The starting design is a nanobody modelled against a lipoyl-binding domain-containing protein from Bacillus taeanensis. Nothing here is measured in a laboratory: every structure and outcome is a computed prediction. Numbering runs sequentially along each chain.

Target: MKQVIEALYSPCHGKVEEVYVKLGAYVYEWEKLFVIRTTEQIEEVSIGISGKISKLNIQKGDIVNPDMILAELEDDFVISGSD

Starting design: QVQLQESGGGLVQAGGSLRLSCTYSGQISSRYVMGWFRQAPGKERETVATISLSRGRAQYADAVKGRFTISRDNAKDTVYLEMNSLKPEDTAVYYCASFYHVVSNNYPLNWGQGTQVTVSS

In silico complex, binder last:
């Protein structure tokens, strides 16, 4: 089986005001991940795909920009009879 | 802006198959995810399947796993939804959408116009 890692880039320039997820947490589509304050507004950032947070590169207070990878997702594929 | 055009919907008997196509135009990057969503009358729009443009990572709603397959052809700027073993419960308007791996107020989902799928019993 092949594990797929997806990089989650910042949608904007700004300062991280909230981080709602932790390393190792499983997220479902549309769950809130971060709040980023831009010069013009607050951006609430939600996940568009599901998976496990395998890497978390930011914390509250960090300055981010669109070239930065904020987190990585991986498949949560588990060999079992369920979820 | 990204423009999306769905096709392939129609009427089919239960147990039948359909293949939906979504052609996208405009600038699209490896940060985009393409998806199929559906909305039955009186219900909220729900995710059916998604595929990342970066690595082709596909995800499916539980109700369609094993029956539906999402795929992409980057050379044709097209995403497909192959629907097999269709059930009356799959009856809905199916929408193609594009979005970044993350979604925000400035980067919302882009929606197609929708294509009707009707599965008769």
């Amino acid at each position: 089986m092949k594990q797929v890692i997806e990089a989650l880039y910042s949608p904007c320039h700004g300062k991280v005001e909230e981080v709602y997820v932790k390393l190792g947490a499983y997220v479902y589509e549309w769950e809130k991940l971060f709040v980023i304050r831009t010069t013009e507004q607050i951006e609430e950032v939600s996940i568009g795909i599901s998976g496990k947070i395998s890497k978390l590169n930011i914390q509250k207070g960090d300055i981010v920009n669109p070239d930065m990878i904020l987190a990585e997702l991986e498949d949560d594929f588990v060999i079992s009879g369920s979820d | 802006q990204v423009q999306l055009q769905e096709s392939g919907g129609g009427l089919v008997q239960a147990g039948g198959s359909l293949r939906l196509s979504c052609t996208y135009s405009g600038q699209i990057s490896s940060r985009y995810v393409m998806g199929w969503f559906r909305q039955a009358p009186g219900k909220e729009r729900e995710t059916v399947a998604t595929i990342s443009l970066s690595r082709g990572r596909a995800q499916y709603a539980d109700a369609v796993k094993g029956r539906f397959t999402i795929s992409r052809d980057n050379a044709k700027d097209t995403v497909y939804l192959e629907m097999n073993s269709l059930k009356p419960e799959d009856t809905a308007v199916y929408y193609c959408a594009s979005f970044y791996h993350v979604v925000s107020n400035n980067y919302p989902l882009n929606w197609g116009q929708g294509t009707q799928v009707t599965v008769s019993s």

The binder's CDR3 lies along a target strand, making backbone hydrogen bonds to E43, S46 and the adjoining G48. CDR2 faces the target's V4, E6, S50 and D75, CDR1 touches Y9 and I49, and the framework meets E29 and W30. Each trial makes replacements in the binder and is compared with the reference, the best design so far.

The model says that changing R to M at position 55 leaves binding about the same. This CDR2 arginine only packs against the target's V4, and methionine touches both V4 and E6, so the charge seems dispensable in this pose. The starting design remains the reference.

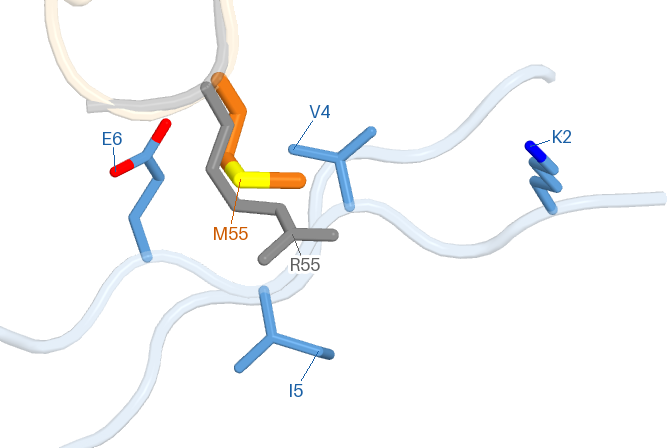
R to M at position 55 near target V4 and E6, with the old side chain gray, the new one orange and target residues blue. In every panel, a dashed line is a polar contact in that particular model; the discussion ignores those that don't recur across predictions.

The second variant carries R to K at position 57 and S to R at 104, and is predicted to be the weaker binder. R57 forms a salt bridge with the target's D75, while S104 hydrogen-bonds to E43 and packs against V45. The variant cannot be placed reliably, so neither replacement can be singled out.

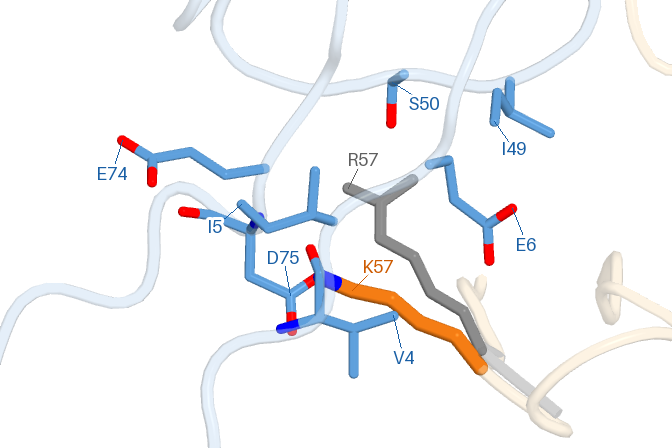
R to K at position 57, laid onto the reference pose, near target E6, S50 and D75.

Judged against the reference, R to Y at position 31, V to K at 33, Y to R at 100 and N to L at 105 together diminish predicted binding. The original R31 touches the target's Y9 and P66, V33 touches I49, and Y100 has no stable partner. A charge beside hydrophobic I49 may be costly, but the new pose is uncertain.

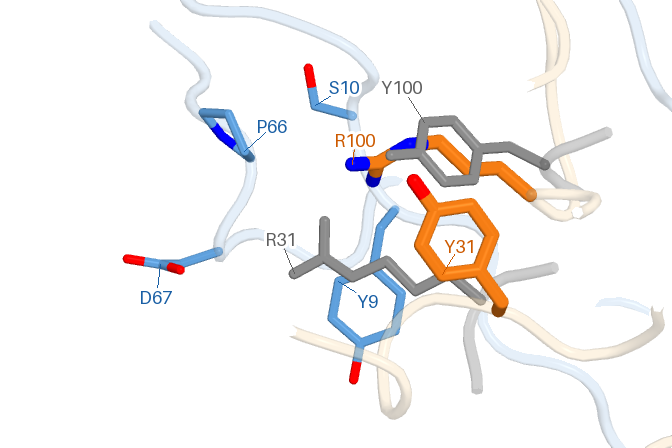
R to Y at position 31 and Y to R at 100, near target Y9, S10 and P66.

According to the model, S to G at position 52, Q to R at 59, H to K at 101 and N to Q at 106 weaken the interface. All four original side chains make hydrogen bonds, to the target's E6, S50, Q41 or E43. Disturbing so many may be the cause, though no dependable pose shows it.

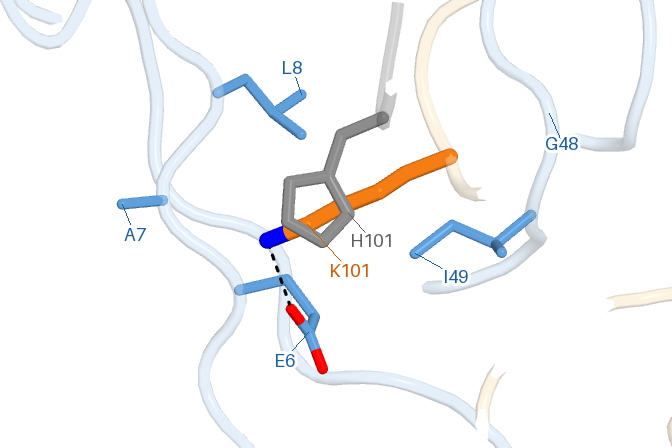
H to K at position 101, near target E6, L8 and I49.

A variant with H to F at position 101 and Y to F at 107 is predicted to be neither stronger nor weaker. Phenylalanine keeps a ring but cannot make the side-chain hydrogen bonds of H101 to the target's E6 or Y107 to P11. Those bonds may matter little, although the pose is uncertain. The reference stands.

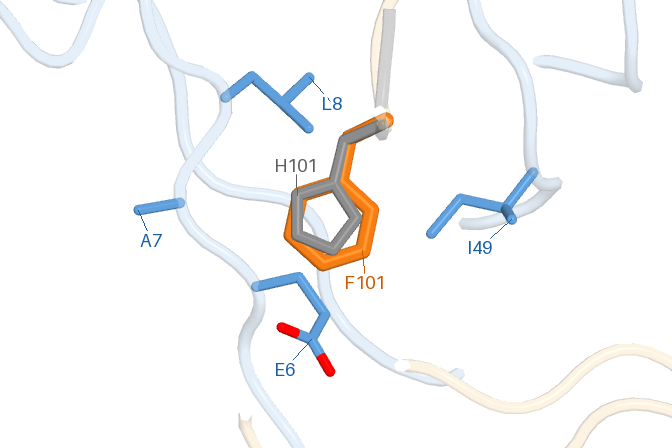
H to F at position 101, near target E6, A7, L8 and I49.

Relative to the reference, S to V at position 104 with N to G at 106 reduces expected binding. Both replacements remove side chains that hydrogen-bond to the target's E43. That is a plausible cost, but the model does not settle on a pose.

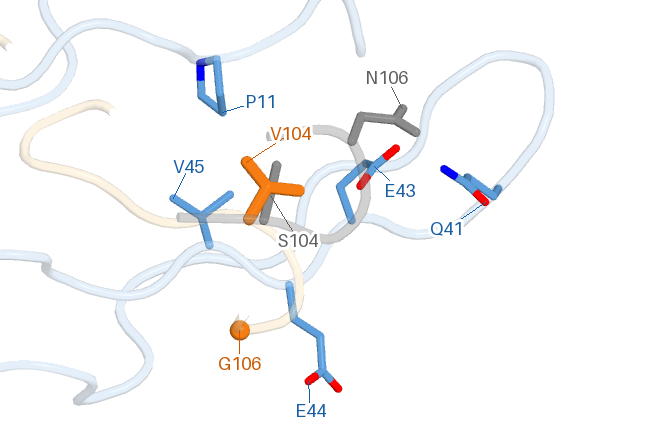
S to V at position 104 and N to G at 106, near target Q41, E43 and V45.

The model finds that N to S at position 106 strengthens the interface. Serine gives up the bond to the target's Q41 but keeps both side-chain and backbone bonds to E43. Elsewhere, the binder's V103 gains the target's W30, and H101 trades its E6 bond and I49 packing for contacts with Y9. A shorter polar side chain may let CDR3 settle better. This becomes the reference.

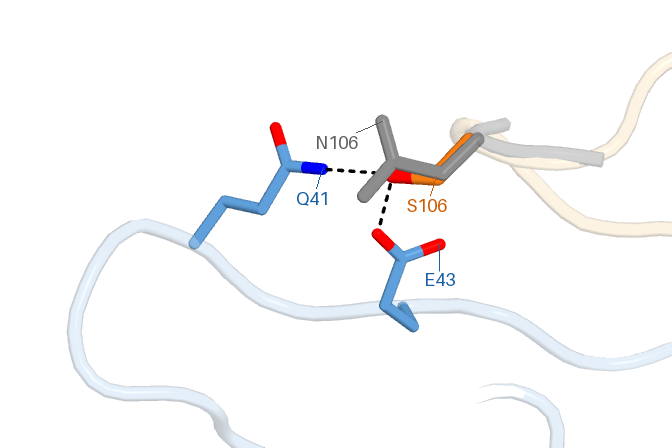
N to S at position 106, near target Q41 and E43.

Built from that reference, the variant with T to E at position 50 and Y to R at 100 is predicted to be a far stronger binder. Both old residues only graze the target, whereas E50 packs against its W30 and R100 against its Y9. The pose shifts, and the binder's R31 leaves Y9 and P66 for salt bridges with the target's E6 and D75. This charge pairing may explain the gain, which cannot be assigned to either replacement alone. Both are carried forward.

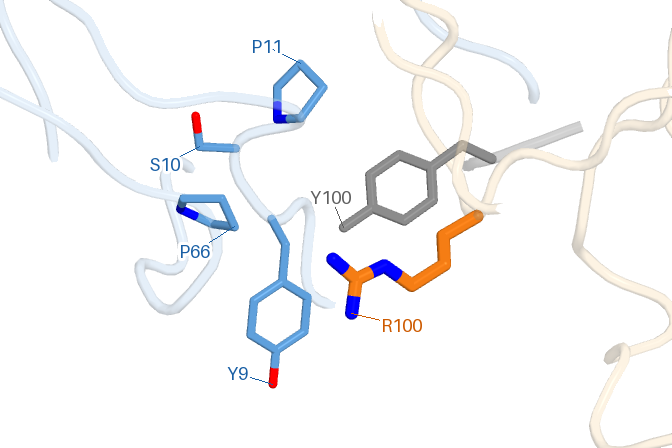
Y to R at position 100, near target Y9, S10, P11 and P66.

Against the new reference, V to I at position 33 lowers predicted binding. Either residue packs against the target's W30 and G48. The binder's R55 gains a salt bridge with D75, but its S52 loses W30 and a bond to G48, suggesting that the extra carbon disturbs its neighbours in this setting.

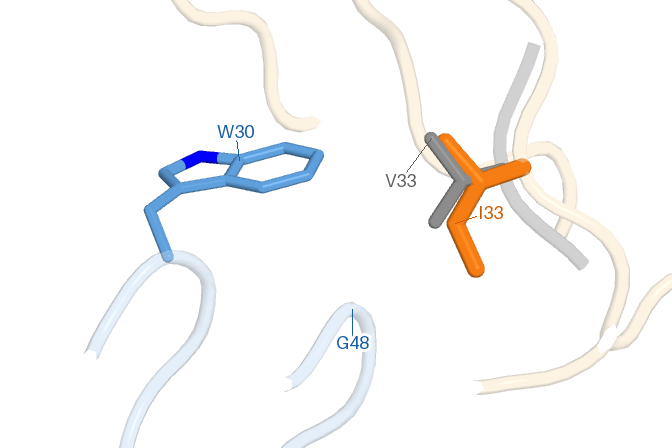
V to I at position 33, near target W30 and G48.

The model says that Q to G at position 59, R to V at 100, S to G at 106 and Y to N at 107 greatly weaken the interface. In the reference these positions engage the target's W30, Y9, E43 and the patch of P11, C12 and T38, respectively. Smaller side chains probably forfeit much of this contact, although the variant has no reliable pose.

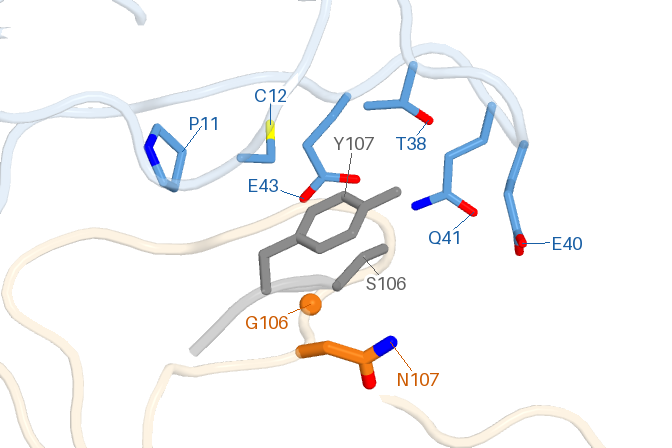
Y to N at position 107 and S to G at 106, laid onto the reference pose, near target P11, T38 and E43.

The variant with V to F at position 103 and N to I at 105 is expected to be the weaker binder. F103 keeps the target's W30 and the backbone bond to S46, but I105 loses the backbone bond to E43. Since that bond needs no side chain, the loop has probably moved, through either replacement.

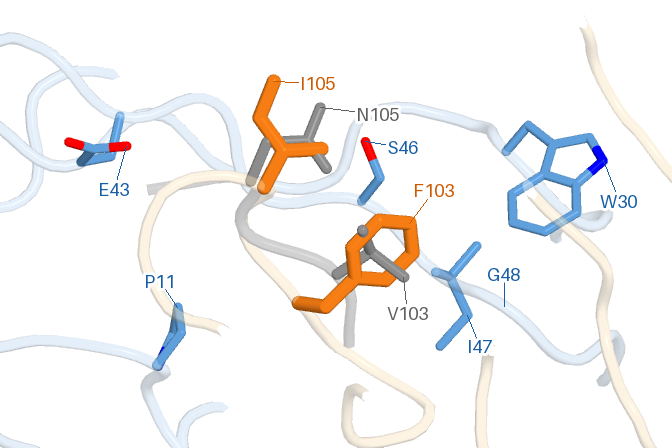
V to F at position 103 and N to I at 105, near target W30, E43 and S46.

Judged against the reference, R to W at position 55, R to Y at 100, V to F at 103 and S to L at 104 sharply diminish predicted binding. R55 hydrogen-bonds to the target's S50, and S104 to E43. Bulky replacements could break these bonds and crowd the interface, but the pose is too uncertain to tell.

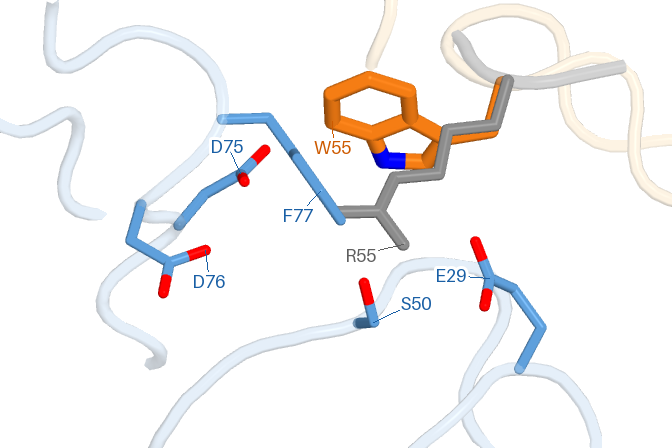
R to W at position 55, laid onto the reference pose, near target S50, D75 and F77.

In the model, V to T at position 103 greatly weakens the interface. The backbone bond to the target's S46 survives, but packing against W30 disappears, as does the bond from the binder's S52 to G48. Threonine has nearly the shape of valine, so its hydroxyl is probably unwelcome beside the tryptophan.

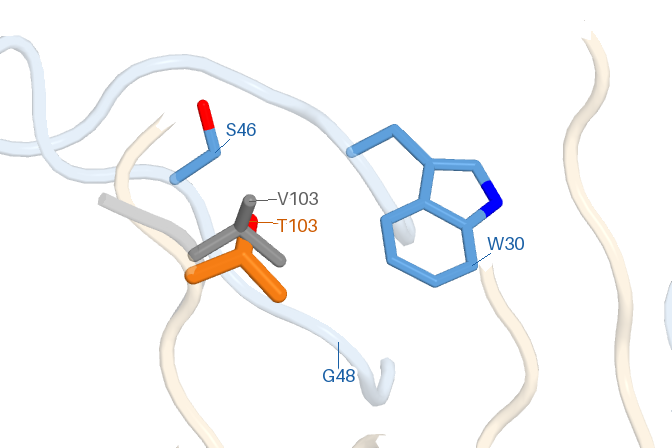
V to T at position 103, near target W30, S46 and G48.

With S to R at position 52 and R to K at 55, the variant is predicted to be the weaker binder. R52 leaves the target's W30 and G48 to reach I49, F77 and a salt bridge with D75, while K55 loses S50 and F77. The added charge pair apparently does not repay these losses.

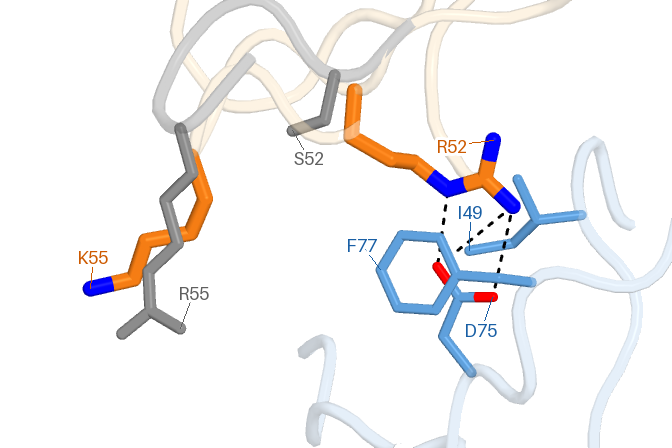
S to R at position 52 and R to K at 55, with the old binder laid onto the new pose, near target I49, D75 and F77.

Compared with the reference, E to V at position 50 reduces computed binding. Valine still packs against the target's W30, but the binder's S52, R55 and R57 lose contacts with G48, F77 and E29, respectively. Glutamate may therefore help to position CDR2.

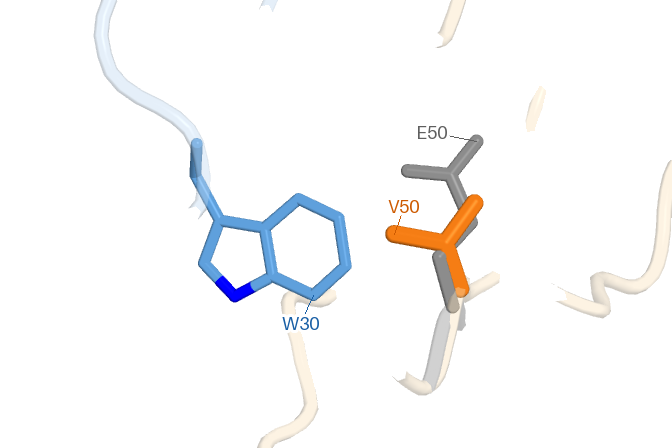
E to V at position 50, beside target W30.

The model says that S to L at position 52, R to G at 100, S to A at 104 and Y to N at 107 weaken the interface greatly. L52 exchanges the target's W30 and G48 for E29, G100 loses Y9, and A104 loses the bond to E43. N107 bonds to E43 but gives up C12 and T38. The losses probably accumulate.

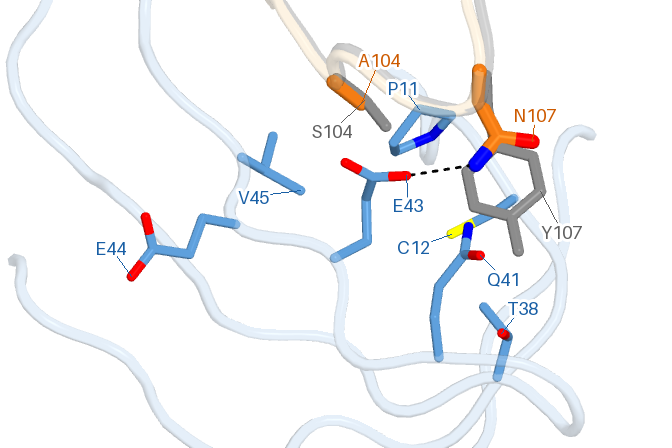
Y to N at position 107 and S to A at 104, near target P11, C12, T38 and E43.

The variant with V to I at position 33, M to I at 34, H to G at 101 and V to L at 102 is predicted to be the stronger binder. L102 extends valine's packing against the target's L8 and V45 to F34 and I47. G101 drops histidine's side-chain contacts but retains the backbone bond to G48. I33 keeps its partners, position 34 has none, and the binder's V103 loses W30. Fuller hydrophobic packing is a plausible cause, though no variant isolates it and I33 alone was unfavorable. All four are kept.

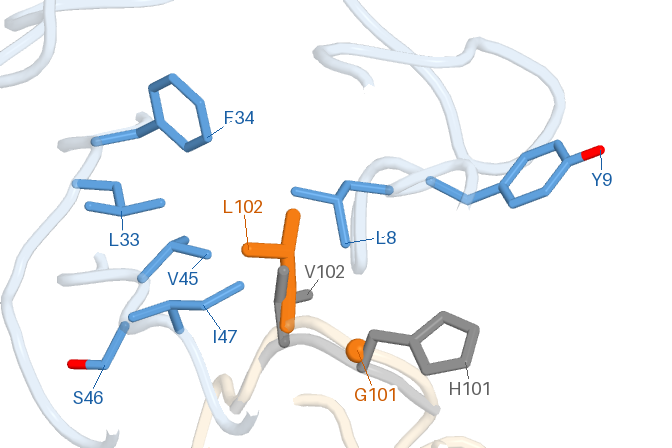
V to L at position 102 and H to G at 101, near target L8, F34, V45 and I47.

This design is the best overall, with a confidently modelled interface and far stronger predicted binding than the start.

Final design: QVQLQESGGGLVQAGGSLRLSCTYSGQISSRYIIGWFRQAPGKERETVAEISLSRGRAQYADAVKGRFTISRDNAKDTVYLEMNSLKPEDTAVYYCASFRGLVSNSYPLNWGQGTQVTVSS

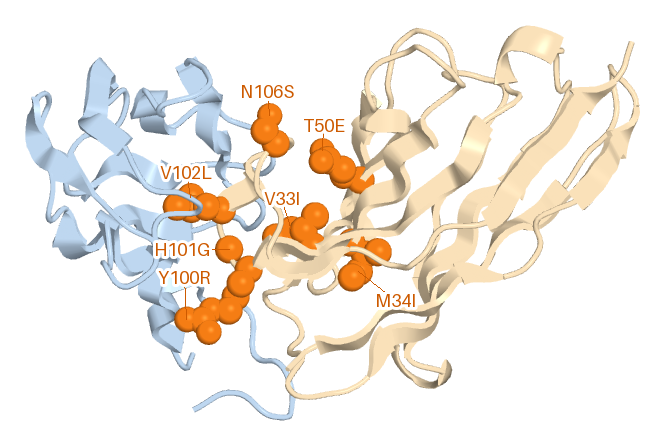
The final complex, with the target pale blue, the binder pale orange and side chains that differ from the start as orange spheres.

For this target, the predictions favor a CDR3 whose backbone pairs with the target's G48, S46 and E43 through positions 101, 103, 105 and 106. Position 101 can do without a side chain, at least beside a leucine at 102 that packs against the target's L8, F34, V45 and I47. Small polar residues at 104 and 106 suit the target's E43, and tyrosine at 107 covers P11, C12 and T38. Arginines at 31, 55, 57 and 100 meet the target's acidic E6, E29 and D75, while I33, E50 and Q59 surround its W30.

The clearest replacements to avoid are threonine at 103 and valine at 50, each predicted to be weaker on its own. The best design also lacks the contact between V103 and the target's W30, so that loss cannot fully explain the threonine result. Shrinking positions 100 and 107, enlarging 52 and removing the hydroxyl at 104 are also disfavored, though only on the evidence of combined replacements.